# Minibinder variants against ribosome-binding factor A

The target was bacterial ribosome-binding factor A.

Target sequence: MKHKRSDKVAETIHTTISTILSRGLNDPRIGFVTITGVEVTDDLHLARIFFTVIGDEAAKKSSEAGLNSAARFIRHELGKVLKMRYTPDILFKYDHSQEYGQRIDDLLREVGTGNDGNDSEDR

Starting binder sequence: SGRQKRIIEMAKENAETAKKLNPFFAKVFERFVRVLRKAFKRGDKERFRQAAELFFSFAEVFEGYAERNRRVRLAQQ

The two are predicted to dock like this:
């Protein structure tokens, strides 16, 4: 399997940002954020960093604002690790796939409990 | 049917893969396994069909999620 440089850069970004977040940023707006993926453009100029956060819409907006305000600091820390001529610009994007998964799980529960609410058949 | 058994096995495989990436997605695939097995065991073809349609829809979203999280260093491990 061929390793693209953008894939290697994305992996390093993912690891580094996850470490930064696990220690906590000095920004109370940032809640329980999980980095769900990193995409780096082929020209290596942009990194899209996908995240989720536990909580309601207020927690999402608060965390997005905190992450965006920390983007310059995070890019600076990435520059130390990547040692590239140009460190990719950072763009935080909310990852909607978990919201979709929750909708699917809700529908699946209805299918599983339709006319038969008793689940005792797992012997 | 053999097709139904293959779908259940796909859900089990996706649950195992999701455990490596995100516990929530793993939980959803584990529920797919339980619902599909129950419908299969009872011969409830309509419930099986409904769950399978949801499964394939979610599996496509999960594939996109997994692609964004793919670790390039597999060749170096």
């Amino acid at each position: 399997m061929k390793h693209k440089r953008s894939d290697k850069v994305a992996e390093t970004i993912h690891t580094t940002i996850s470490t930064i977040l696990s220690r906590g940023l000095n920004d109370p707006r940032i809640g329980f954020v999980t980095i769900t993926g990193v995409e780096v453009t082929d020209d290596l100029h942009l990194a899209r960093i996908f995240f989720t956060v536990i909580g309601d819409e207020a927690a999402k907006k608060s965390s997005e604002a905190g992450l965006n305000s920390a983007a310059r600091f995070i890019r600076h820390e990435l520059g130390k690790v990547l040692k590239m001529r140009y460190t990719p610009d950072i763009l935080f994007k909310y990852d909607h796939s978990q919201e979709y998964g929750q909708r699917i799980d809700d529908l699946l529960r209805e299918v599983g409990t339709g006319n038969d609410g008793n689940d005792s058949e797992d012997r | 049917s053999g097709r139904q058994k293959r779908i259940i096995e796909m859900a089990k495989e996706n649950a195992e893969t999701a455990k490596k990436l995100n516990p929530f997605f793993a939980k959803v695939f584990e529920r797919f396994v339980r619902v599909l097995r129950k419908a299969f065991k009872r011969g409830d073809k309509e419930r099986f069909r409904q769950a399978a349609e949801l499964f394939f829809s979610f599996a496509e979203v999960f594939e996109g999620y997994a692609e964004r999280n793919r670790r390039v260093r597999l060749a170096q491990q």

Every structure and binding outcome here is a prediction from a modelled interface, not a measurement.

1. The mutation R71H, in the binder's third helix, had a large positive predicted effect relative to the starting design. The arginine had rested against target E11. Histidine kept that contact, added A10 and V38, and hydrogen-bonded to target H14, while binder L74 settled against target D7. The compact ring probably fitted this site better than a long, flexible chain. This mutant became the reference, the design to build on and compare against.

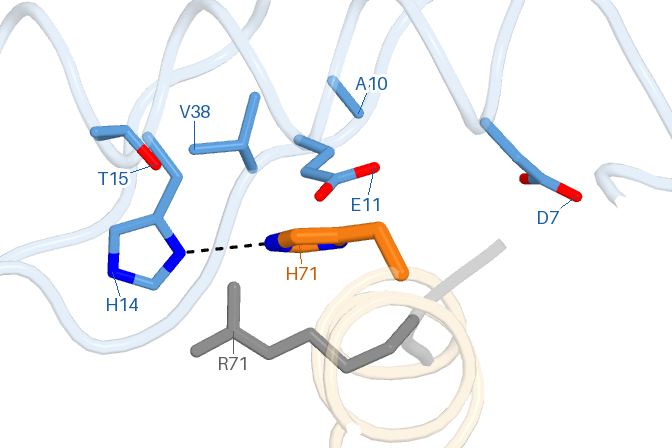
R71H near target A10, E11, H14 and V38, with the old side chain in gray, the new one in orange and target residues in blue. Each close-up shows one of several predicted models, with close polar atoms joined by dashes; some don't hold up in repeat predictions, and the text doesn't count them.

2. With V28R, in the second helix, the modelled interface deteriorated. Valine had leaned on target D105, and arginine made a salt bridge to it. Binder S57 gained a hydrogen bond to target Y100, but binder F25 lost target Q98 and binder R31 lost its packing with target R109. The bulky, charged newcomer may have unsettled its neighbours. The reference was unchanged.

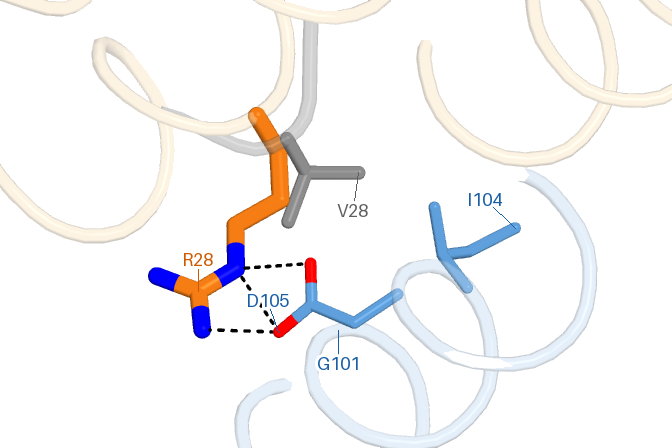
V28R beside target G101, I104 and D105.

3. E67K, in the third helix, had an essentially neutral predicted effect. Glutamate had no lasting partner on the target, whereas lysine formed a salt bridge with target E39. Exposed charge pairs often repay little more than the cost of shedding water, which may be why this one made no difference. It was not kept.

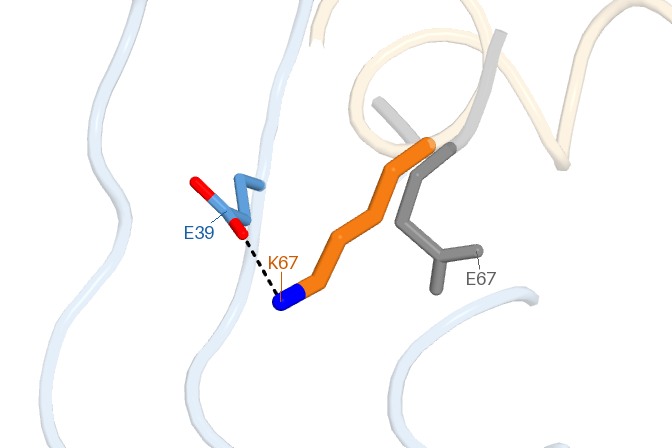
E67K with target E39.

4. The double mutant F24T and S57F, spanning the second and third helices, had a strongly negative predicted effect. Binder F24 had covered target Q98, G101 and Q102, while S57 only grazed target Y100. The mutant could not be placed reliably on the target and was dropped. Losing one ring or crowding in another could each have been responsible.

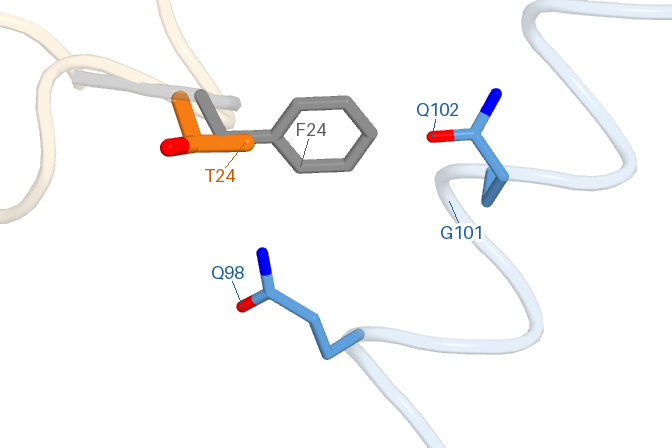
F24T overlaid on the reference pose, with target Q98, G101 and Q102.

5. S57A left the modelled interface about the same. Like serine, alanine only brushed target Y100, suggesting that the hydroxyl contributed little at this third-helix position. The reference retained serine.

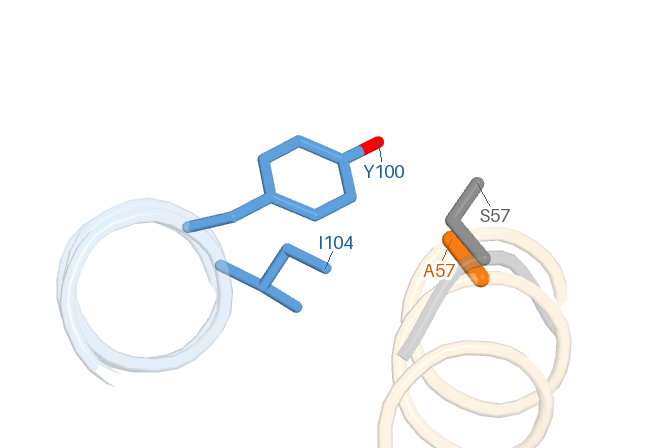
S57A next to target Y100 and I104.

6. When A15L in the first helix was paired with R31K in the second, the modelled interface deteriorated sharply. A15 had made no consistent target contact, but R31 had formed a salt bridge with target D105 and lain along L108 and R109. No dependable binding arrangement emerged. Lysine may have been a poor substitute despite its charge, or leucine may have disturbed the binder's fold. Neither was kept.

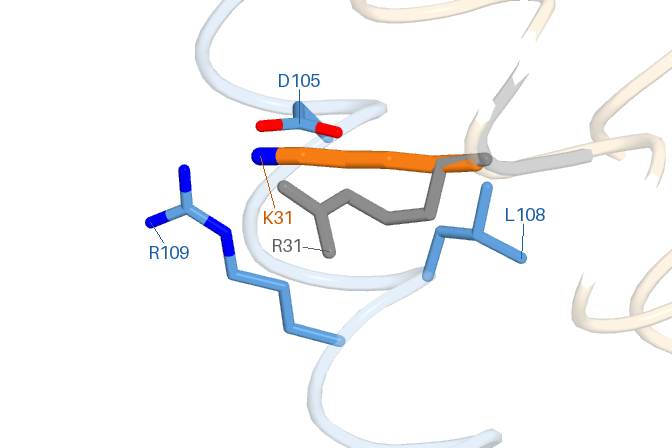
R31K overlaid on the reference pose, with target D105, L108 and R109.

7. R31I, made alone, had a large negative predicted effect. Isoleucine could not supply arginine's salt bridge to target D105, and its short, branched chain was probably less able to reach L108 and R109. The binder's placement was too uncertain to read new contacts, and the mutation was set aside.

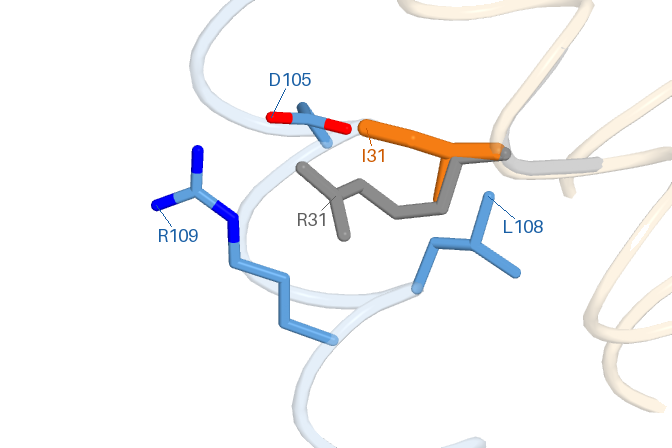
R31I superimposed on the reference pose, beside target D105, L108 and R109.

8. For R31D, the predicted effect was strongly negative. Aspartate touched target I104 but put a negative charge beside D105, the former salt-bridge partner. The binder shifted, and its F24, F25 and V28 lost their respective contacts with target Q102, Q98 and D105. Repulsion plausibly compounded the loss of arginine's reach and charge, so R31 stayed.

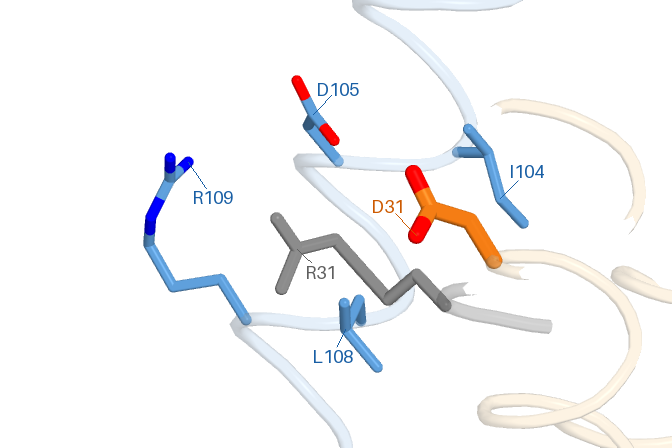
R31D among target I104, D105, L108 and R109.

9. The second-helix mutation F24Q made the modelled interface deteriorate severely. Phenylalanine had lain over target G101, between Q98 and Q102, and with glutamine there was no trustworthy pose. Glycine leaves an open patch on a helix that a flat ring can cover, and a flexible polar chain probably could not do the same. F24 was retained.

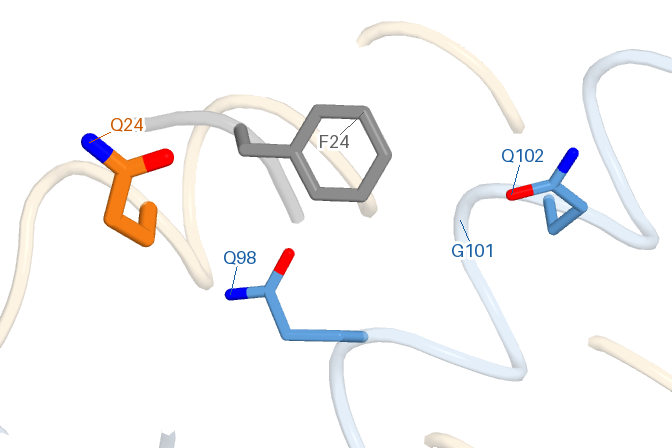
F24Q with target Q98, G101 and Q102.

10. One position along, F25H had a strongly negative predicted effect. The phenylalanine had sat against target S97 and Q98, whereas histidine hydrogen-bonded to target D95, with the binder in a different orientation. A ring alone was apparently insufficient, and the original arrangement may have depended on a nonpolar one. The mutant was discarded.

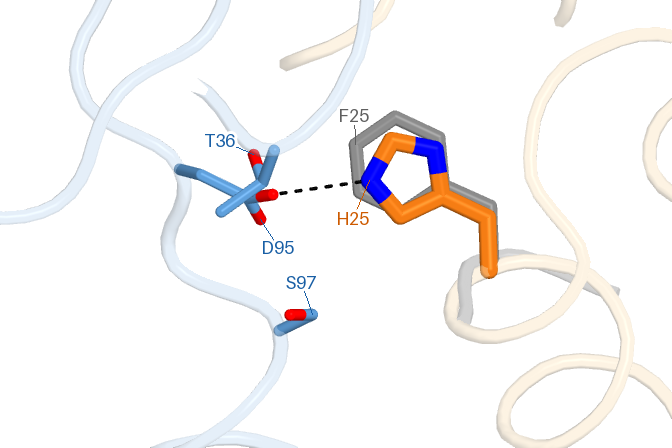
F25H near target T36, D95 and S97, with the reference binder overlaid on the mutant's pose.

11. With V28L in the second helix and F58M in the third, the modelled interface improved. Leucine kept valine's contact with target D105 and also reached G101. Methionine met the same target residues as phenylalanine had: Y100, G101 and I104. Leucine's extra reach or methionine's flexibility may have given a closer fit, but their contributions were not separated. Both entered the new reference.

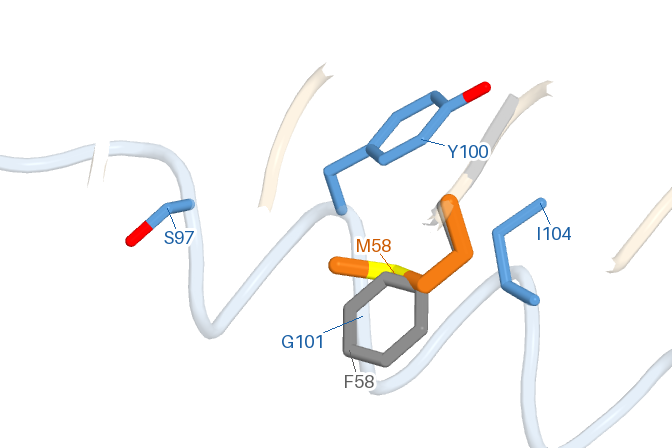
F58M against target S97, Y100, G101 and I104.

12. The predicted effect of V61Y, in the third helix, was negative. Tyrosine touched target S97 and Y100 just as valine had, while binder R68 lost contact with target E39. The larger ring found no new partner and may have nudged the helix away from the neighbouring target strand. Valine stayed.

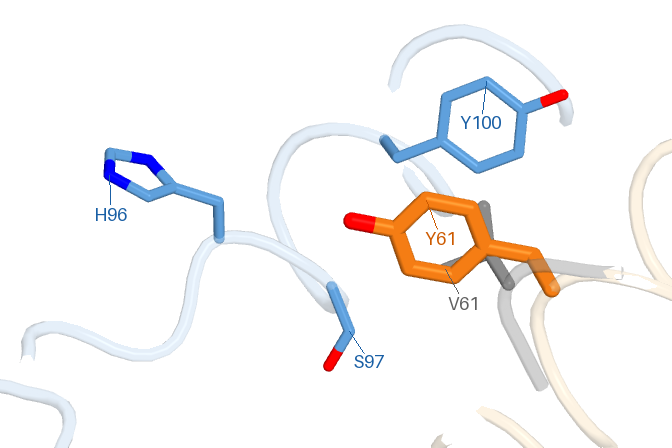
V61Y beside target H96, S97 and Y100.

13. Near the end of the third helix, R73L had a positive predicted effect. Arginine had lacked a stable target contact, but leucine nestled against target M1. Binder R70 and L74 also gained contact with M1, and R70 hydrogen-bonded to the backbone of target K2. Replacing a positive charge with a nonpolar group probably suited the methionine and the basic stretch following it. This mutant became the reference.

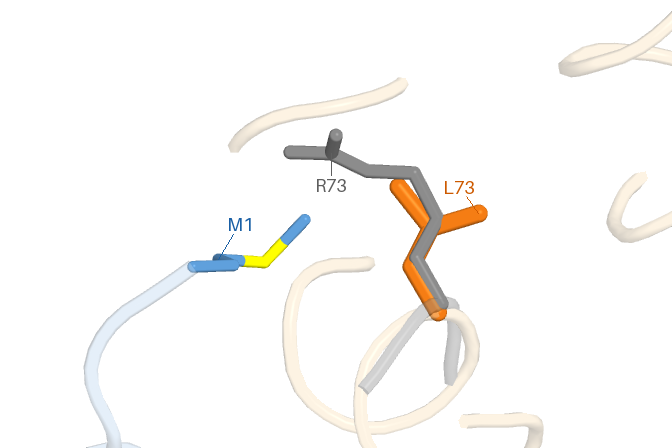
R73L with target M1.

14. The modelled interface deteriorated with R70H, in the same helix. Arginine had touched target M1, bonded to the K2 backbone and formed a salt bridge with D7. Histidine offered only a hydrogen bond to D7, and binder L73 lost target M1. Arginine's length and charge seemed to help organise this end of the interface, and it was kept.

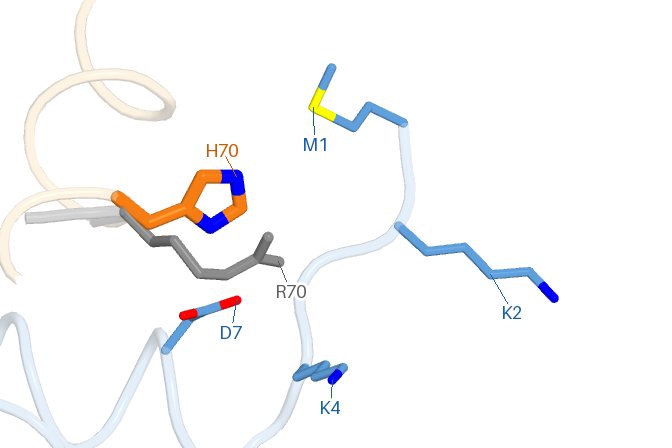
R70H near target M1, K2, K4 and D7.

15. Together, R34E in the second helix and L74E in the third had a negative predicted effect. Binder R34 and K38 both lost their salt bridges to target D119. L74 had lain against target M1, H3 and D7; glutamate hydrogen-bonded to H3 but sat close to the like-charged D7. Binder R70 and L73 also let go of target K2 and M1, respectively. Either new acid could have been at fault, and neither was carried forward.

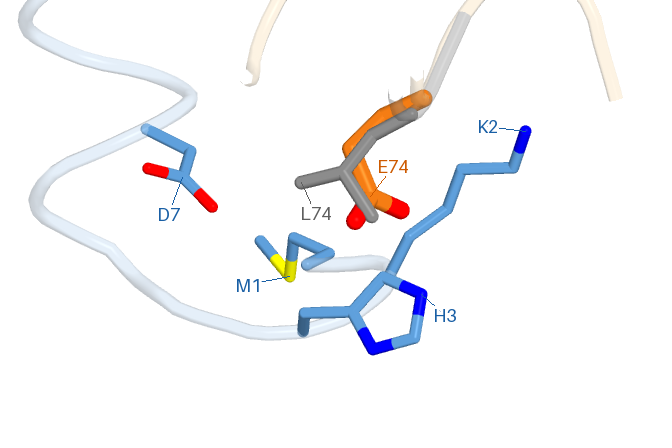
L74E among target M1, K2, H3 and D7.

16. Y65R, in the third helix, caused a large deterioration in the modelled interface. Tyrosine had only skimmed target T36, D95 and S97, yet the mutant had no reliable docked position. Such light contacts did not explain the size of the loss. The reference kept Y65.

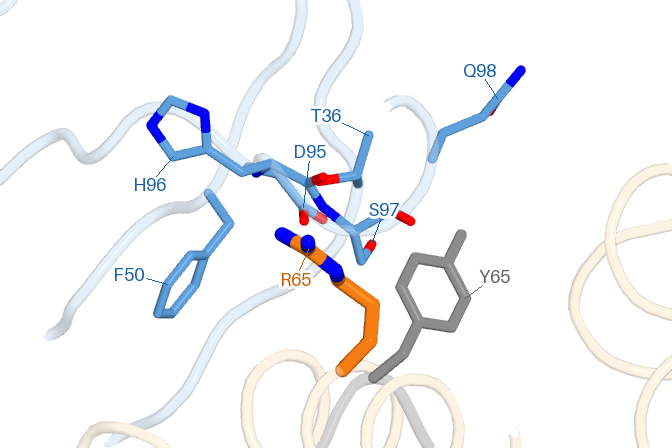
Y65R overlaid on the reference pose, near target T36, F50, D95 and S97.

17. For K41R in the second helix combined with R68I in the third, the predicted effect was strongly negative. Position 41 remained at the fringe of target E121. I68 preserved packing with target G37, E39 and F50, but lost the salt bridge to D95, the hydrogen bond to S97 and the backbone hydrogen bond with V38. Those losses made R68I the likelier cause, although it was not tested alone. The pair was dropped.

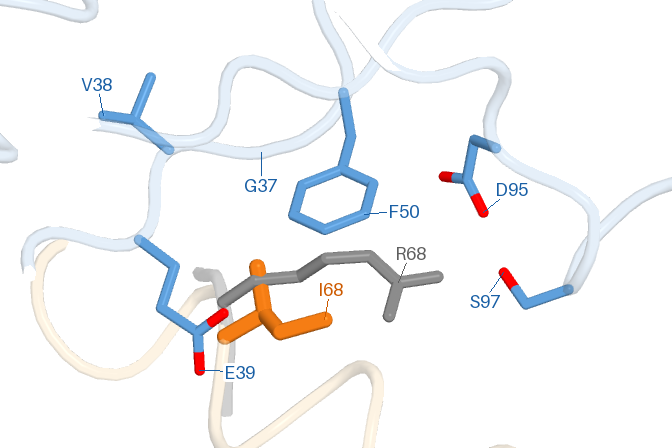
R68I with target G37, V38, E39, F50, D95 and S97.

18. Restoring the starting residue with H71R made the modelled interface deteriorate. Arginine formed a salt bridge with target E11 but gave up histidine's contact with A10 and hydrogen bond to H14. As in the first mutant, the ring's fit appeared to matter more than charge pairing. H71 remained.

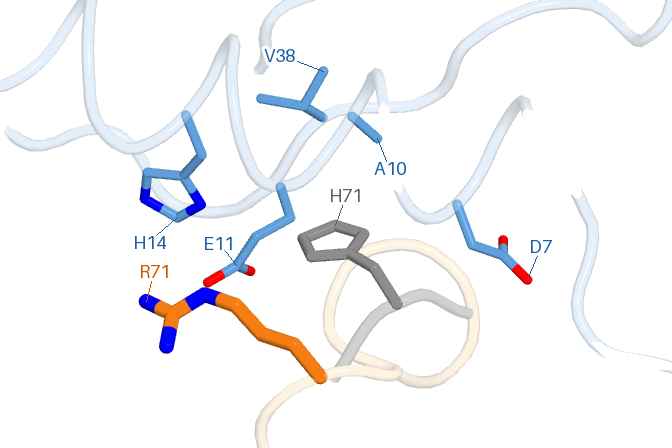
H71R near target A10, E11, H14 and V38.

19. F25V and L28E, both in the second helix, had a large negative predicted effect. F25 had contacted target S97 and Q98, and L28 target G101 and D105. The binder took up another pose, with V25 against target F32 and I54, and E28 against target I54 and I104. Removing the ring, placing an acid near target D105, or both may have displaced it. Neither mutation was adopted.

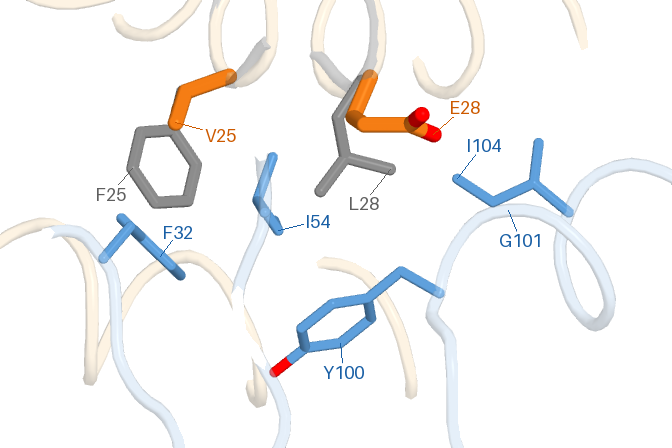
F25V and L28E near target F32, I54 and I104, with the reference binder overlaid on the mutant's pose.

The best design overall was mutant 13, which carried V28L, F58M, R71H and R73L. Its interface was predicted with confidence and was greatly improved over the starting one.

Final binder sequence: SGRQKRIIEMAKENAETAKKLNPFFAKLFERFVRVLRKAFKRGDKERFRQAAELFFSMAEVFEGYAERNRHVLLAQQ

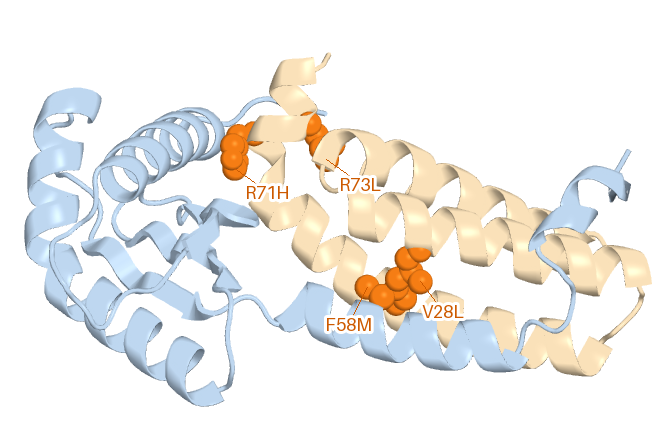
The whole final complex, with the target in pale blue, the binder in pale orange and side chains that differ from the start as orange spheres.

Against this target, the predictions favored a mostly nonpolar binder face along the target helix from S97 to V111. That meant phenylalanines at binder positions 24 and 25, the L28 and M58 pair, and a small valine at 61, alongside F32, V35 and L54, which were never varied. At position 31 they favored arginine, which could pair with target D105 while lying along L108.

Farther along the binder's third helix, the preferred design had R68 linking the target's strands to D95 and S97, R70 reaching target D7 and K2, and H71 bonding to target H14. Leucines at 73 and 74 met target M1, and binder Y65 was best retained despite its light contacts.

The predictions argued against polar replacements for the two phenylalanines, extra bulk at 61, and acidic side chains facing target D105, with less certain warnings for acids near target D7 and D119. They also gave little reason to chase new salt bridges: those formed at binder positions 28, 67 and 71 brought no improvement, whereas the gains came with side chains that extended the packing while leaving the key polar contacts in place.